The starting design is a 64-residue, three-helix minibinder against a thiol-disulfide isomerase/thioredoxin from Pseudomonadota.

Target sequence: MAAAWRGGPLPALHLATLDGGRVHLPHDFSGRPLLVNVWASWCPPCIEEMPELDRFAREQGTEGVQVLGLALDEPDAVRAFLERVPVRYPLAIDAPGPADAGVRLGNPRGMLPYSVLVSADGRLLKQKIGPFEPGEIDRWAGP

Starting design: DKKKKFEKAKKEFKEAAKKYKNGEISDKEWKKVYDKFYKFFLEENYEFYYTFSGILAAIVKIMQ

Structure prediction before any mutation:
């Protein structure tokens, strides 16, 4: 089992979505940079930064950085949470564990929140453990 | 020794998670417990077989 490393290609990840579908990383997001934010509904700093992530995602439009939320959580818990704290960016889900998608994205310790920046051609550019401060995302994920 | 220390921290977190689910502590109090365990886990350099997210999710799931 290979985890991503900075500068290397992302492993192919096949993740469930809340509507019963799937997303394929990095393939489905090719052509534009991608910020993947790994979180959980029981993670207070994850929740606290979600409005800022939503703002960033909306400001990127159709040509900027794409945002994907990756919940290490139960689907019903995520659905219930989103009824109270909706976000516009797409979400995927995985079961937490020693080989979960967060670990495969380069977070072997599983600390949350965890974010990665993925290049348009599917390479890991940046990693961040811990929440973004207001305005930090724009500098971190920007040119 | 690391195992003993880790099990003690895990037990403390589990007790707090139960209280939070039952409405016995506030969101703010829960955040403090989360941050304390986060710092503990970060500072102790735990091995790859134990992920922060995996342990916490398992504890939360068991407590419903």
């Amino acid at each position: 089992m290979a985890a991503a490393w900075r500068g290397g290609p992302l492993p192919a990840l096949h993740l469930a979505t809340l509507d019963g579908g799937r997303v394929h990383l990095p393939h489905d997001f090719s052509g534009r940079p991608l910020l993947v934010n790994v979180w959980a509904s029981w993670c207070p700093p994850c929740i606290e930064e979600m409005p800022e992530l939503d703002r960033f995602a909306r400001e990127q439009g159709t040509e900027g950085v794409q945002v994907l939320g990756l919940a290490l959580d139960e689907p019903d818990a995520v659905r219930a949470f989103l009824e109270r704290v909706p976000v516009r960016y797409p979400l995927a889900i995985d079961a937490p564990g020693p080989a979960d998608a967060g670990v495969r994205l380069g977070n072997p310790r599983g600390m949350l929140p965890y974010s990665v920046l993925v290049s348009a051609d599917g390479r890991l550019l940046k990693q961040k453990i811990g929440p973004f401060e207001p305005g930090e995302i724009d500098r971190w994920a920007g040119p | 020794d690391k195992k003993k220390k880790f099990e003690k921290a895990k037990k403390e977190f589990k007790e707090a998670a139960k209280k939070y689910k039952n409405g016995e502590i506030s969101d703010k109090e829960w955040k403090k417990v989360y941050d304390k365990f986060y710092k503990f886990f970060l500072e102790e350099n735990y091995e790859f077989y134990y992920t922060f997210s995996g342990i916490l999710a398992a504890i939360v799931k068991i407590m419903q």

All structures and outcomes here are computed, so the verdicts describe predicted interface quality and rest on no experiment.

The binder meets a surface made largely of loops, mainly through its second and third helices. On helix 2, W30, K31 and Y34 cover the target stretch from W42 to P45, with Y34 also hydrogen-bonding to the backbone of target L112. Further along, binder Y38, F41 and L42 face target R109 and M111. Binder T51 rests against that arginine, and F52 forms a backbone-to-backbone hydrogen bond with it. On helix 3, binder L56 and V60 touch target W42, while A57 sits on target P96. Each step is compared with the best design so far, called the parent sequence.

## Step 1

F52I + K61M is predicted to weaken binding, and the starting design stays. Binder F52 lies against target G110 and M111, whereas K61 has no lasting contact. The variant cannot be placed reliably on the target. A β-branched isoleucine may fit poorly beside this loop, though the two substitutions are not tested separately.

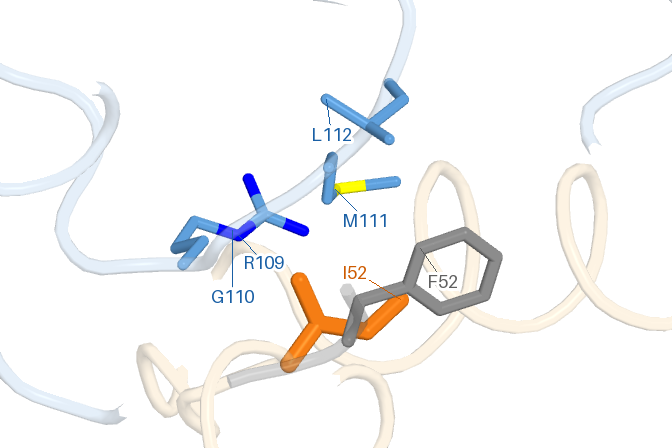
F52I beside target R109, G110, M111 and L112, with the old side chain in gray, the new one in orange and target residues in blue. Dashes in these pictures mark polar contacts in a single prediction; the text goes by what most predictions agree on, which may be fewer bonds.

## Step 2

With Y38W + V60T, the modelled interaction gets much stronger, and the variant becomes the parent sequence. On helix 2, W38 keeps the tyrosine's contact with target M111, reaches I129 and G130, and hydrogen-bonds to the L112 backbone. The indole offers a broader surface and an NH donor, which plausibly suit this site. On helix 3, T60 trades valine's contact with target W42 for D73 and P96, a mixed patch that may welcome a small, partly polar residue. Either substitution could drive the gain.

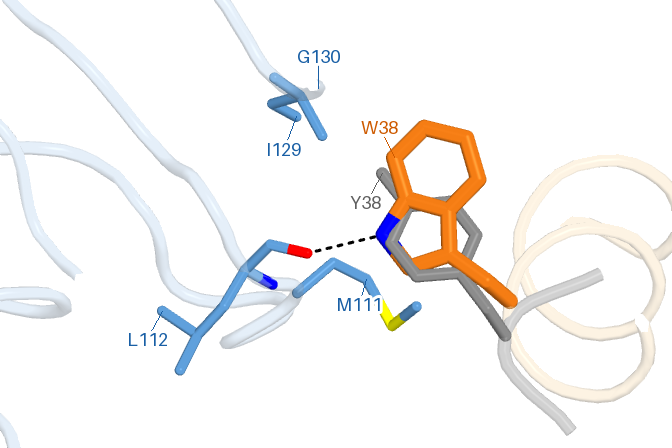
Y38W with target M111, L112, I129 and G130.

## Step 3

L56Q + Q64P ranks far lower and is dropped. In the parent sequence, L56 lies against target W42 and L112, and the terminal Q64 touches target E74. No dependable binding mode emerges for the variant. A long, flexible glutamine may fit badly at 56, or proline may disturb the end of the chain.

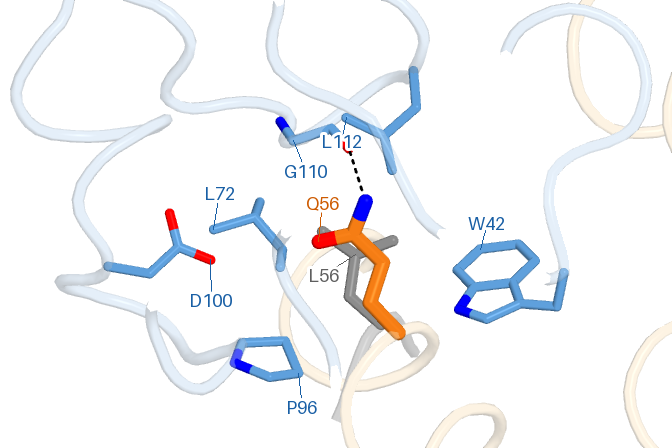
L56Q among target W42, L72, P96, D100, G110 and L112.

## Step 4

Y34F + L42E + F52L is predicted to be advantageous, and all three are carried forward. Binder F34 gives up the hydrogen bond to target L112 but keeps its ring on W42, C43, P44 and P45, suggesting that the hydroxyl is dispensable. Binder E42 leans on target M111, where leucine only grazes R109. Binder L52 retains the contacts with target G110 and M111 and restores the backbone bond to R109 seen in the starting design.

Elsewhere, binder S53 gains target G97, while binder W30, W38 and F41 lose contact with target W42, I129 and R109, respectively. No single substitution can take the credit.

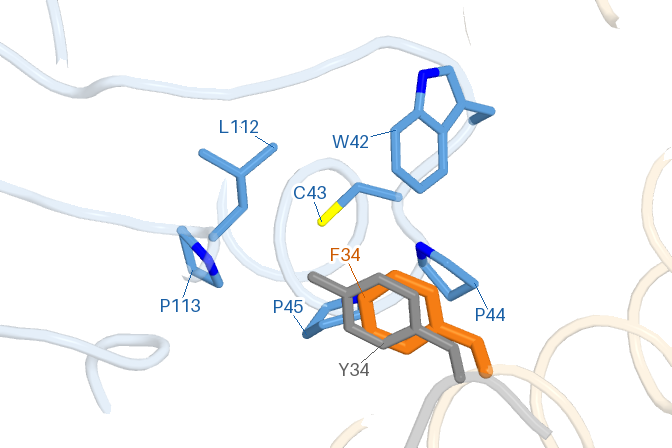
Y34F with target W42, C43, P44, P45, L112 and P113.

## Step 5

F13Y + E47D + S53G underperforms badly in silico and is not kept. Beforehand, binder F13 skims target W42, E47 lies along target R109, and S53 touches target G97. Shortening the latter two side chains might cost those contacts, but the variant has no trustworthy placement, so the cause stays open.

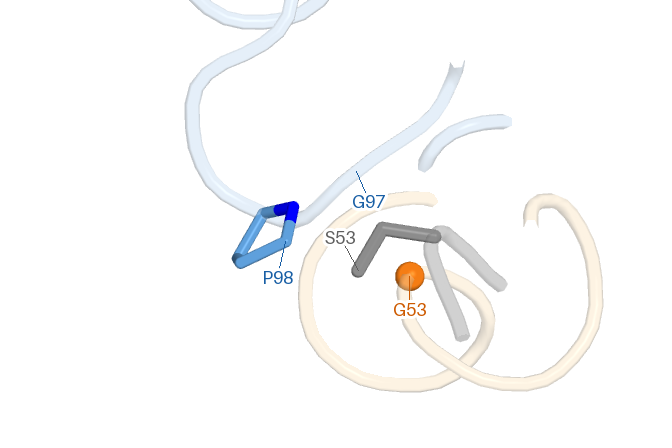
S53G near target G97 and P98, with the variant overlaid on the parent sequence's pose.

## Step 6

K31Y + F34Y + L52M is predicted to be very damaging, leaving the parent sequence unchanged. Binder Y31 replaces a salt bridge to target E48 with a hydrogen bond and adds contact with P45. Binder Y34 bonds to target L112 again. Binder M52 touches target R109 but lacks the backbone bond to it, and T51 loses the arginine too. The lost charge pair and backbone bond may outweigh the new hydrogen bonds.

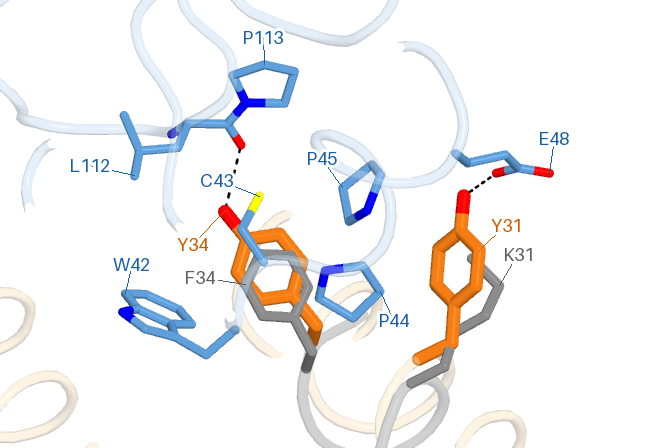
F34Y and K31Y with target W42 to P45, E48, L112 and P113.

## Step 7

After W38L + E42W + A57M, the modelled interaction gets much weaker, and the variant is discarded. The original residues hold target M111 (binder W38 and E42), the L112 backbone (W38) and P96 (A57). The new contacts are uncertain. Leucine cannot supply the indole's hydrogen bond, and the other two substitutions add bulk that may crowd the interface.

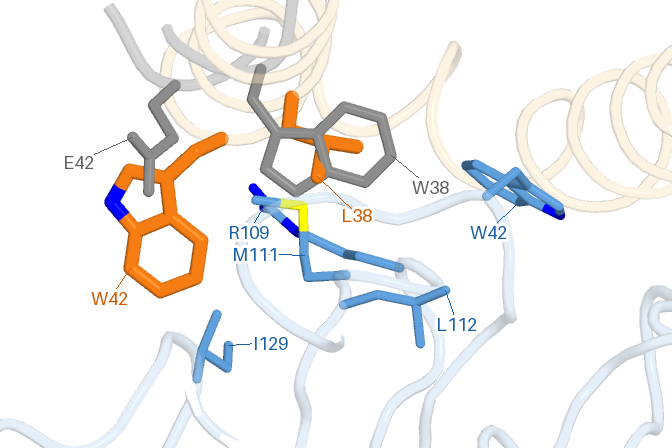
Binder W38L and E42W with target W42, R109, M111, L112 and I129.

## Step 8

Y46I + G54M ranks far below the parent sequence, which stays. Neither Y46, in the binder's loop, nor G54, on helix 3, contacts the target consistently in this model, and the variant finds no convincing placement. The contacts do not explain the result, although a change in local shape is possible.

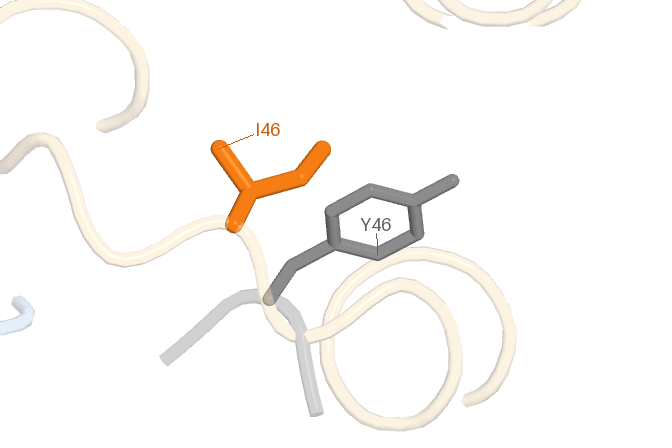
Y46I, with no target residue close enough to be drawn.

## Step 9

E42F + E47Y + T60I is predicted to weaken binding sharply and is set aside. It puts more hydrophobic side chains where binder E42 meets target M111, E47 meets target R109, and T60 meets target D73 and P96. The resulting complex is too uncertain to read. Removing two acids near an arginine and a hydroxyl near an aspartate may spoil the polar match.

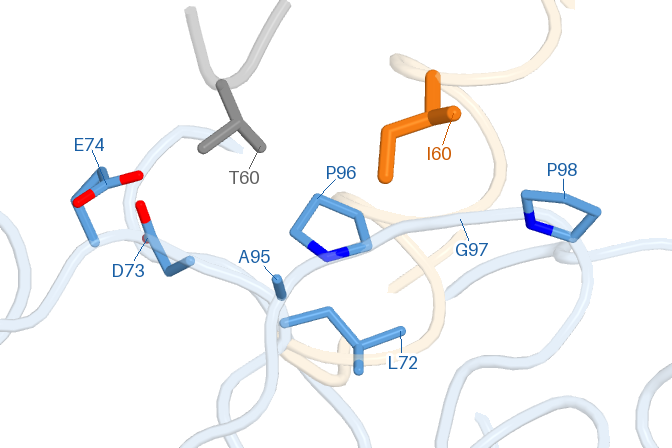
T60I overlaid on the parent sequence's pose, near target L72 to E74 and A95 to P98.

## Step 10

Y49P + S53G + L56N outperforms the parent sequence in silico and replaces it. Binder N56 stays against target W42 and exchanges leucine's packing with G110 and L112 for a hydrogen bond to the G110 backbone. A short amide seems well matched to this exposed main chain. Binder G53 only brushes target P96 to P98 and R109, and E47 loses its contact with R109. Like the tyrosine before it, P49 makes no persistent contact, though it may stiffen the binder's loop. S53G also appears in step 5, so it does not decide the outcome alone.

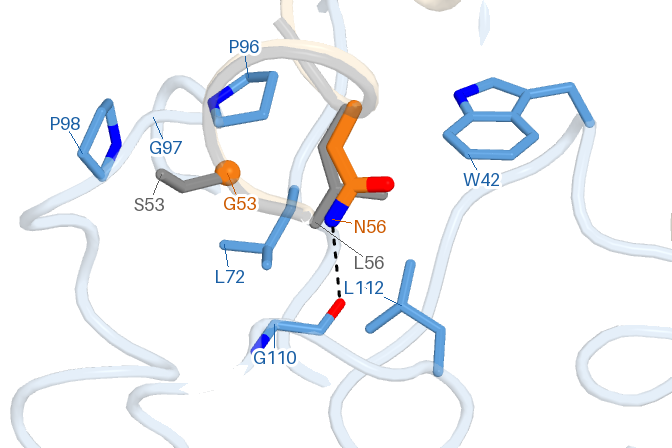
L56N and S53G with target W42, L72, P96 to P98, G110 and L112.

## Step 11

D35F + Y46I is predicted to be highly damaging and is not adopted. In the current parent sequence, the backbone of Y46 hydrogen-bonds to target R109. With I46 that bond is absent and the binder shifts, while position 35 has no stable contact before or after. Y46I is shared with step 8, which casts suspicion on it without isolating it.

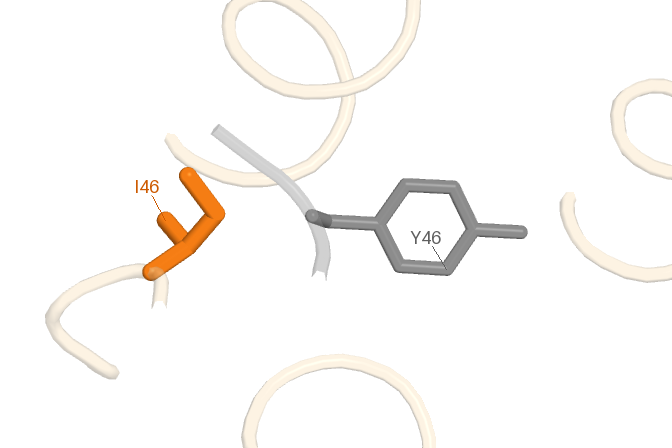
Y46I, with the old binder overlaid on the new pose and no target residue near enough to draw.

## Step 12

F34Y + T51A ranks much lower, so the parent sequence stands. Binder Y34 keeps the ring contacts and recovers the bond to target L112, but A51 no longer reaches target R109. Binder L52 picks up packing against that arginine, while W38 loses target W42. As in step 6, restoring the hydroxyl coincides with losing the threonine's contact, and either could be the cost.

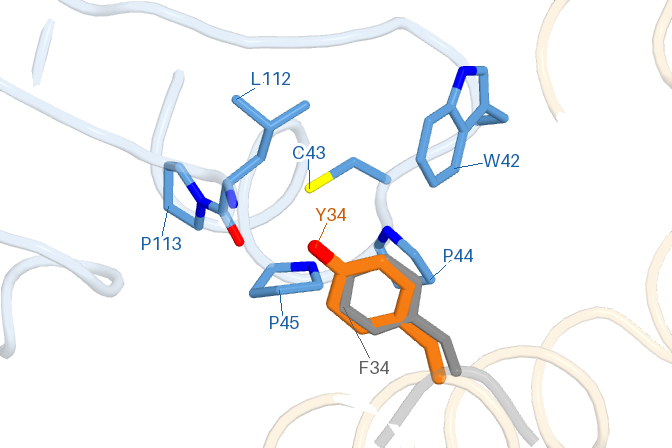
F34Y beside target W42 to P45, L112 and P113.

## Step 13

The modelled interaction gets weaker with K10L + F13Y, and neither is retained. Both lie on helix 1: position 10 stays off the target, and either ring at 13 only grazes target W42. However, binder W38 loses its contact with target W42 and its bond to L112, suggesting an indirect effect on helix 2.

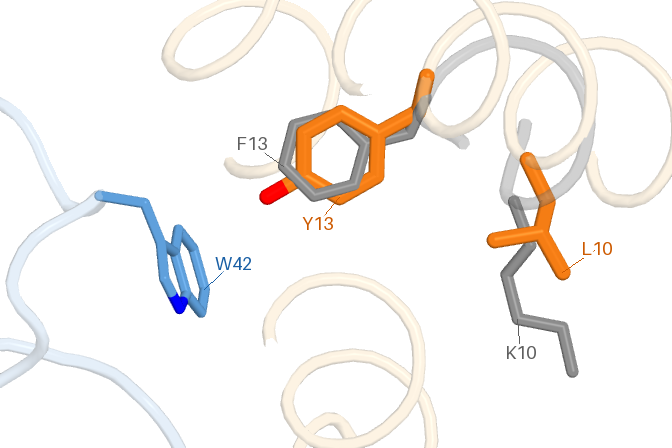
F13Y and K10L with target W42.

## Step 14

F34T + F41L + L52I underperforms by a wide margin in silico and is rejected. Of the target stretch covered by F34, threonine reaches only P44. Binder L41 loses target R109 and M111, and I52 touches R109 but gives up the backbone bond and the packing with G110 and M111. Binder T51 and N56 also lose contacts, while P49 and Y50 gain target P108 and P98. These peripheral gains apparently cannot replace the central packing.

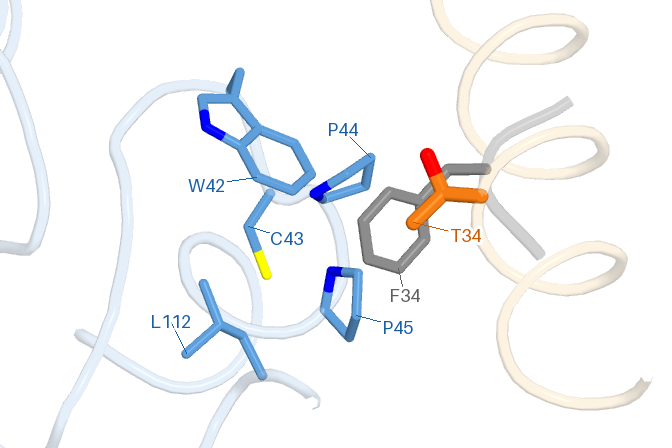
F34T with target W42, C43, P44, P45 and L112.

## Step 15

L52T + N56T + A57L is predicted to weaken binding greatly and goes no further. The contacts rearrange: binder T52 moves to target P98, V103 and P108, and I55 takes over the backbone bond to R109. Binder T56 still bonds to target G110 but leaves W42 for L72 and P96, while L57 adds target G97. Despite a new salt bridge from binder D27 to target R84, W38 loses target W42 and L112, and E42 loses M111. Reseating helix 3 seems to loosen helix 2.

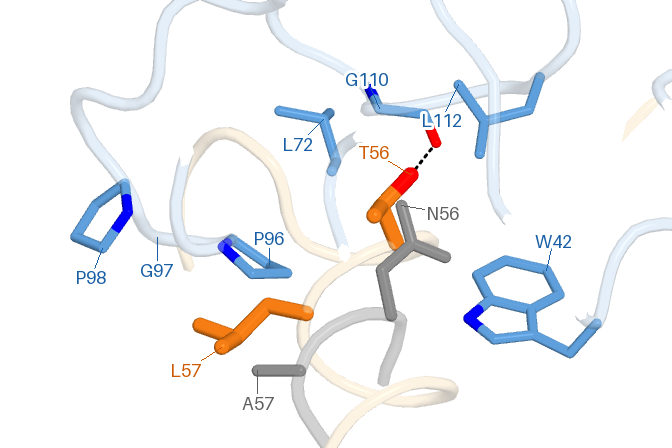
N56T and A57L among target W42, L72, P96 to P98, G110 and L112.

## Step 16

F34L + A57V + T60V falls far lower in the ranking and is dropped. In the parent sequence, F34 covers target W42 to P45, A57 touches target P96, and T60 hydrogen-bonds to target W42 while contacting D73 and P96. The variant yields no reliable complex. Losing the flat ring, losing the hydroxyl and crowding the proline are all possible causes.

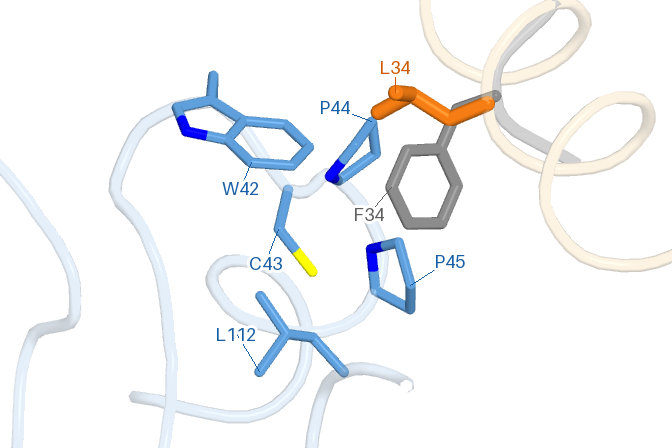
F34L overlaid on the parent sequence's pose, with target W42 to P45 and L112.

## Step 17

E47Q + G53A + M63F is predicted to be strongly damaging, and the parent sequence remains. Binder position 47 stays without a regular partner, A53 settles against target G97 and P98 where glycine only brushes them, and F63 touches target W42 as methionine does. These contacts do not account for so large a drop, though the added bulk may hinder close approach.

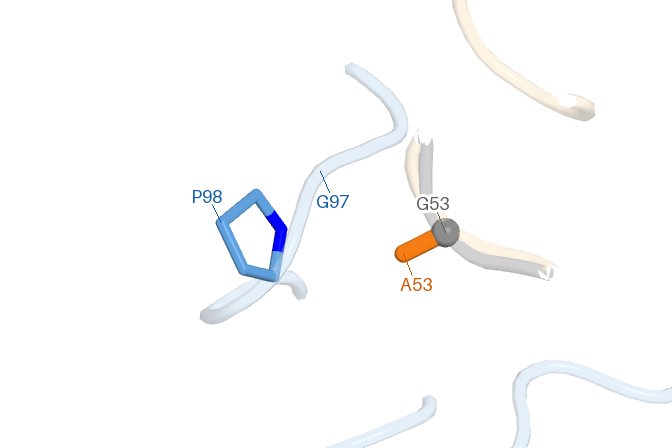
G53A beside target G97 and P98.

## Step 18

With T51V + N56M + Q64V, the modelled interaction becomes far weaker, and nothing is carried forward. The replaced residues contact target R109, W42 and E74, respectively, and N56 also bonds to the target's G110 backbone. The variant's placement is unresolved. All three lose their polar groups, and the missing amide at 56 is one plausible contributor.

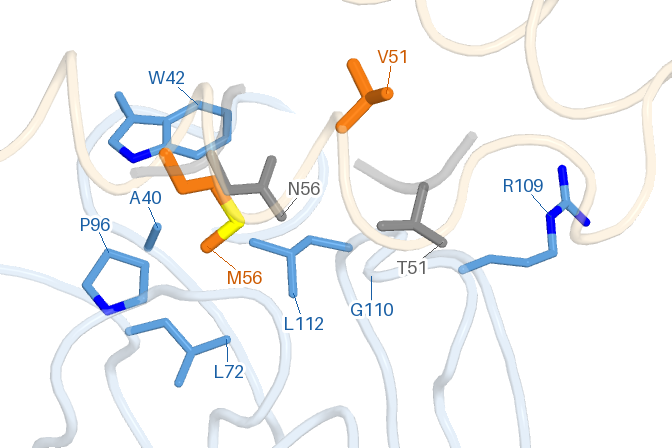
N56M and T51V with target A40, W42, L72, P96, R109, G110 and L112.

## Step 19

L52Q + Q64K underperforms heavily in silico and is not kept. Binder K64 adds a salt bridge to target E74, but Q52 leaves target R109 to M111, instead bonding to the P98 backbone and touching P108. Binder W38 loses its bond to target L112, and T51 loses target R109. A terminal charge pair appears to be poor compensation for these central losses.

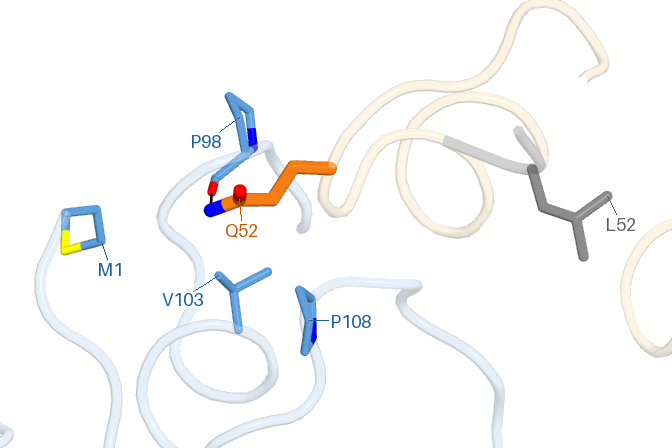
L52Q with target M1, P98, V103 and P108, the old binder overlaid on the new pose.

## The final design and what the target wants

The best design comes from step 10. It ranks far higher than the start, has a confidently predicted interface, and carries Y34F + Y38W + L42E + Y49P + F52L + S53G + L56N + V60T.

Final design: DKKKKFEKAKKEFKEAAKKYKNGEISDKEWKKVFDKFWKFFEEENYEFPYTLGGINAAITKIMQ

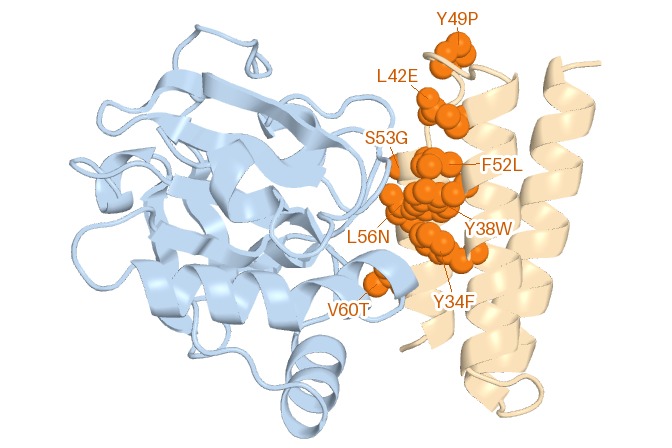
The final complex, with the target in pale blue, the binder in pale orange and side chains that differ from the start as orange spheres.

Because substitutions always come in groups, preferences at single positions are inferences. On helix 2, the predictions favor aromatic side chains: phenylalanine at 34 over target W42 to P45, tryptophan at 38 against target M111 and bonded to the L112 backbone, and phenylalanine at 41 against target R109 and M111. Complementary charges flank them, with binder K31 pairing with target E48 and binder E42 with target R109.

On helix 3, the predictions favor leucine at 52, lying on target G110 and M111 with its backbone bonded to R109. They also favor small residues at 53 and 57, opposite target P96 to P98, and short polar ones at 56 and 60, where asparagine bonds to target G110 and threonine to target W42. In the binder's loop, Y46 and T51 appear worth keeping for their hold on target R109.

The predictions disfavor combinations that shrink the helix 2 aromatics, put a β-branched or polar residue at 52, add bulk at 53 or 57, or make the polar contact positions hydrophobic. An extra hydrogen bond or salt bridge is not expected to help when it comes at the expense of the grip on target W42 and the R109 to L112 loop.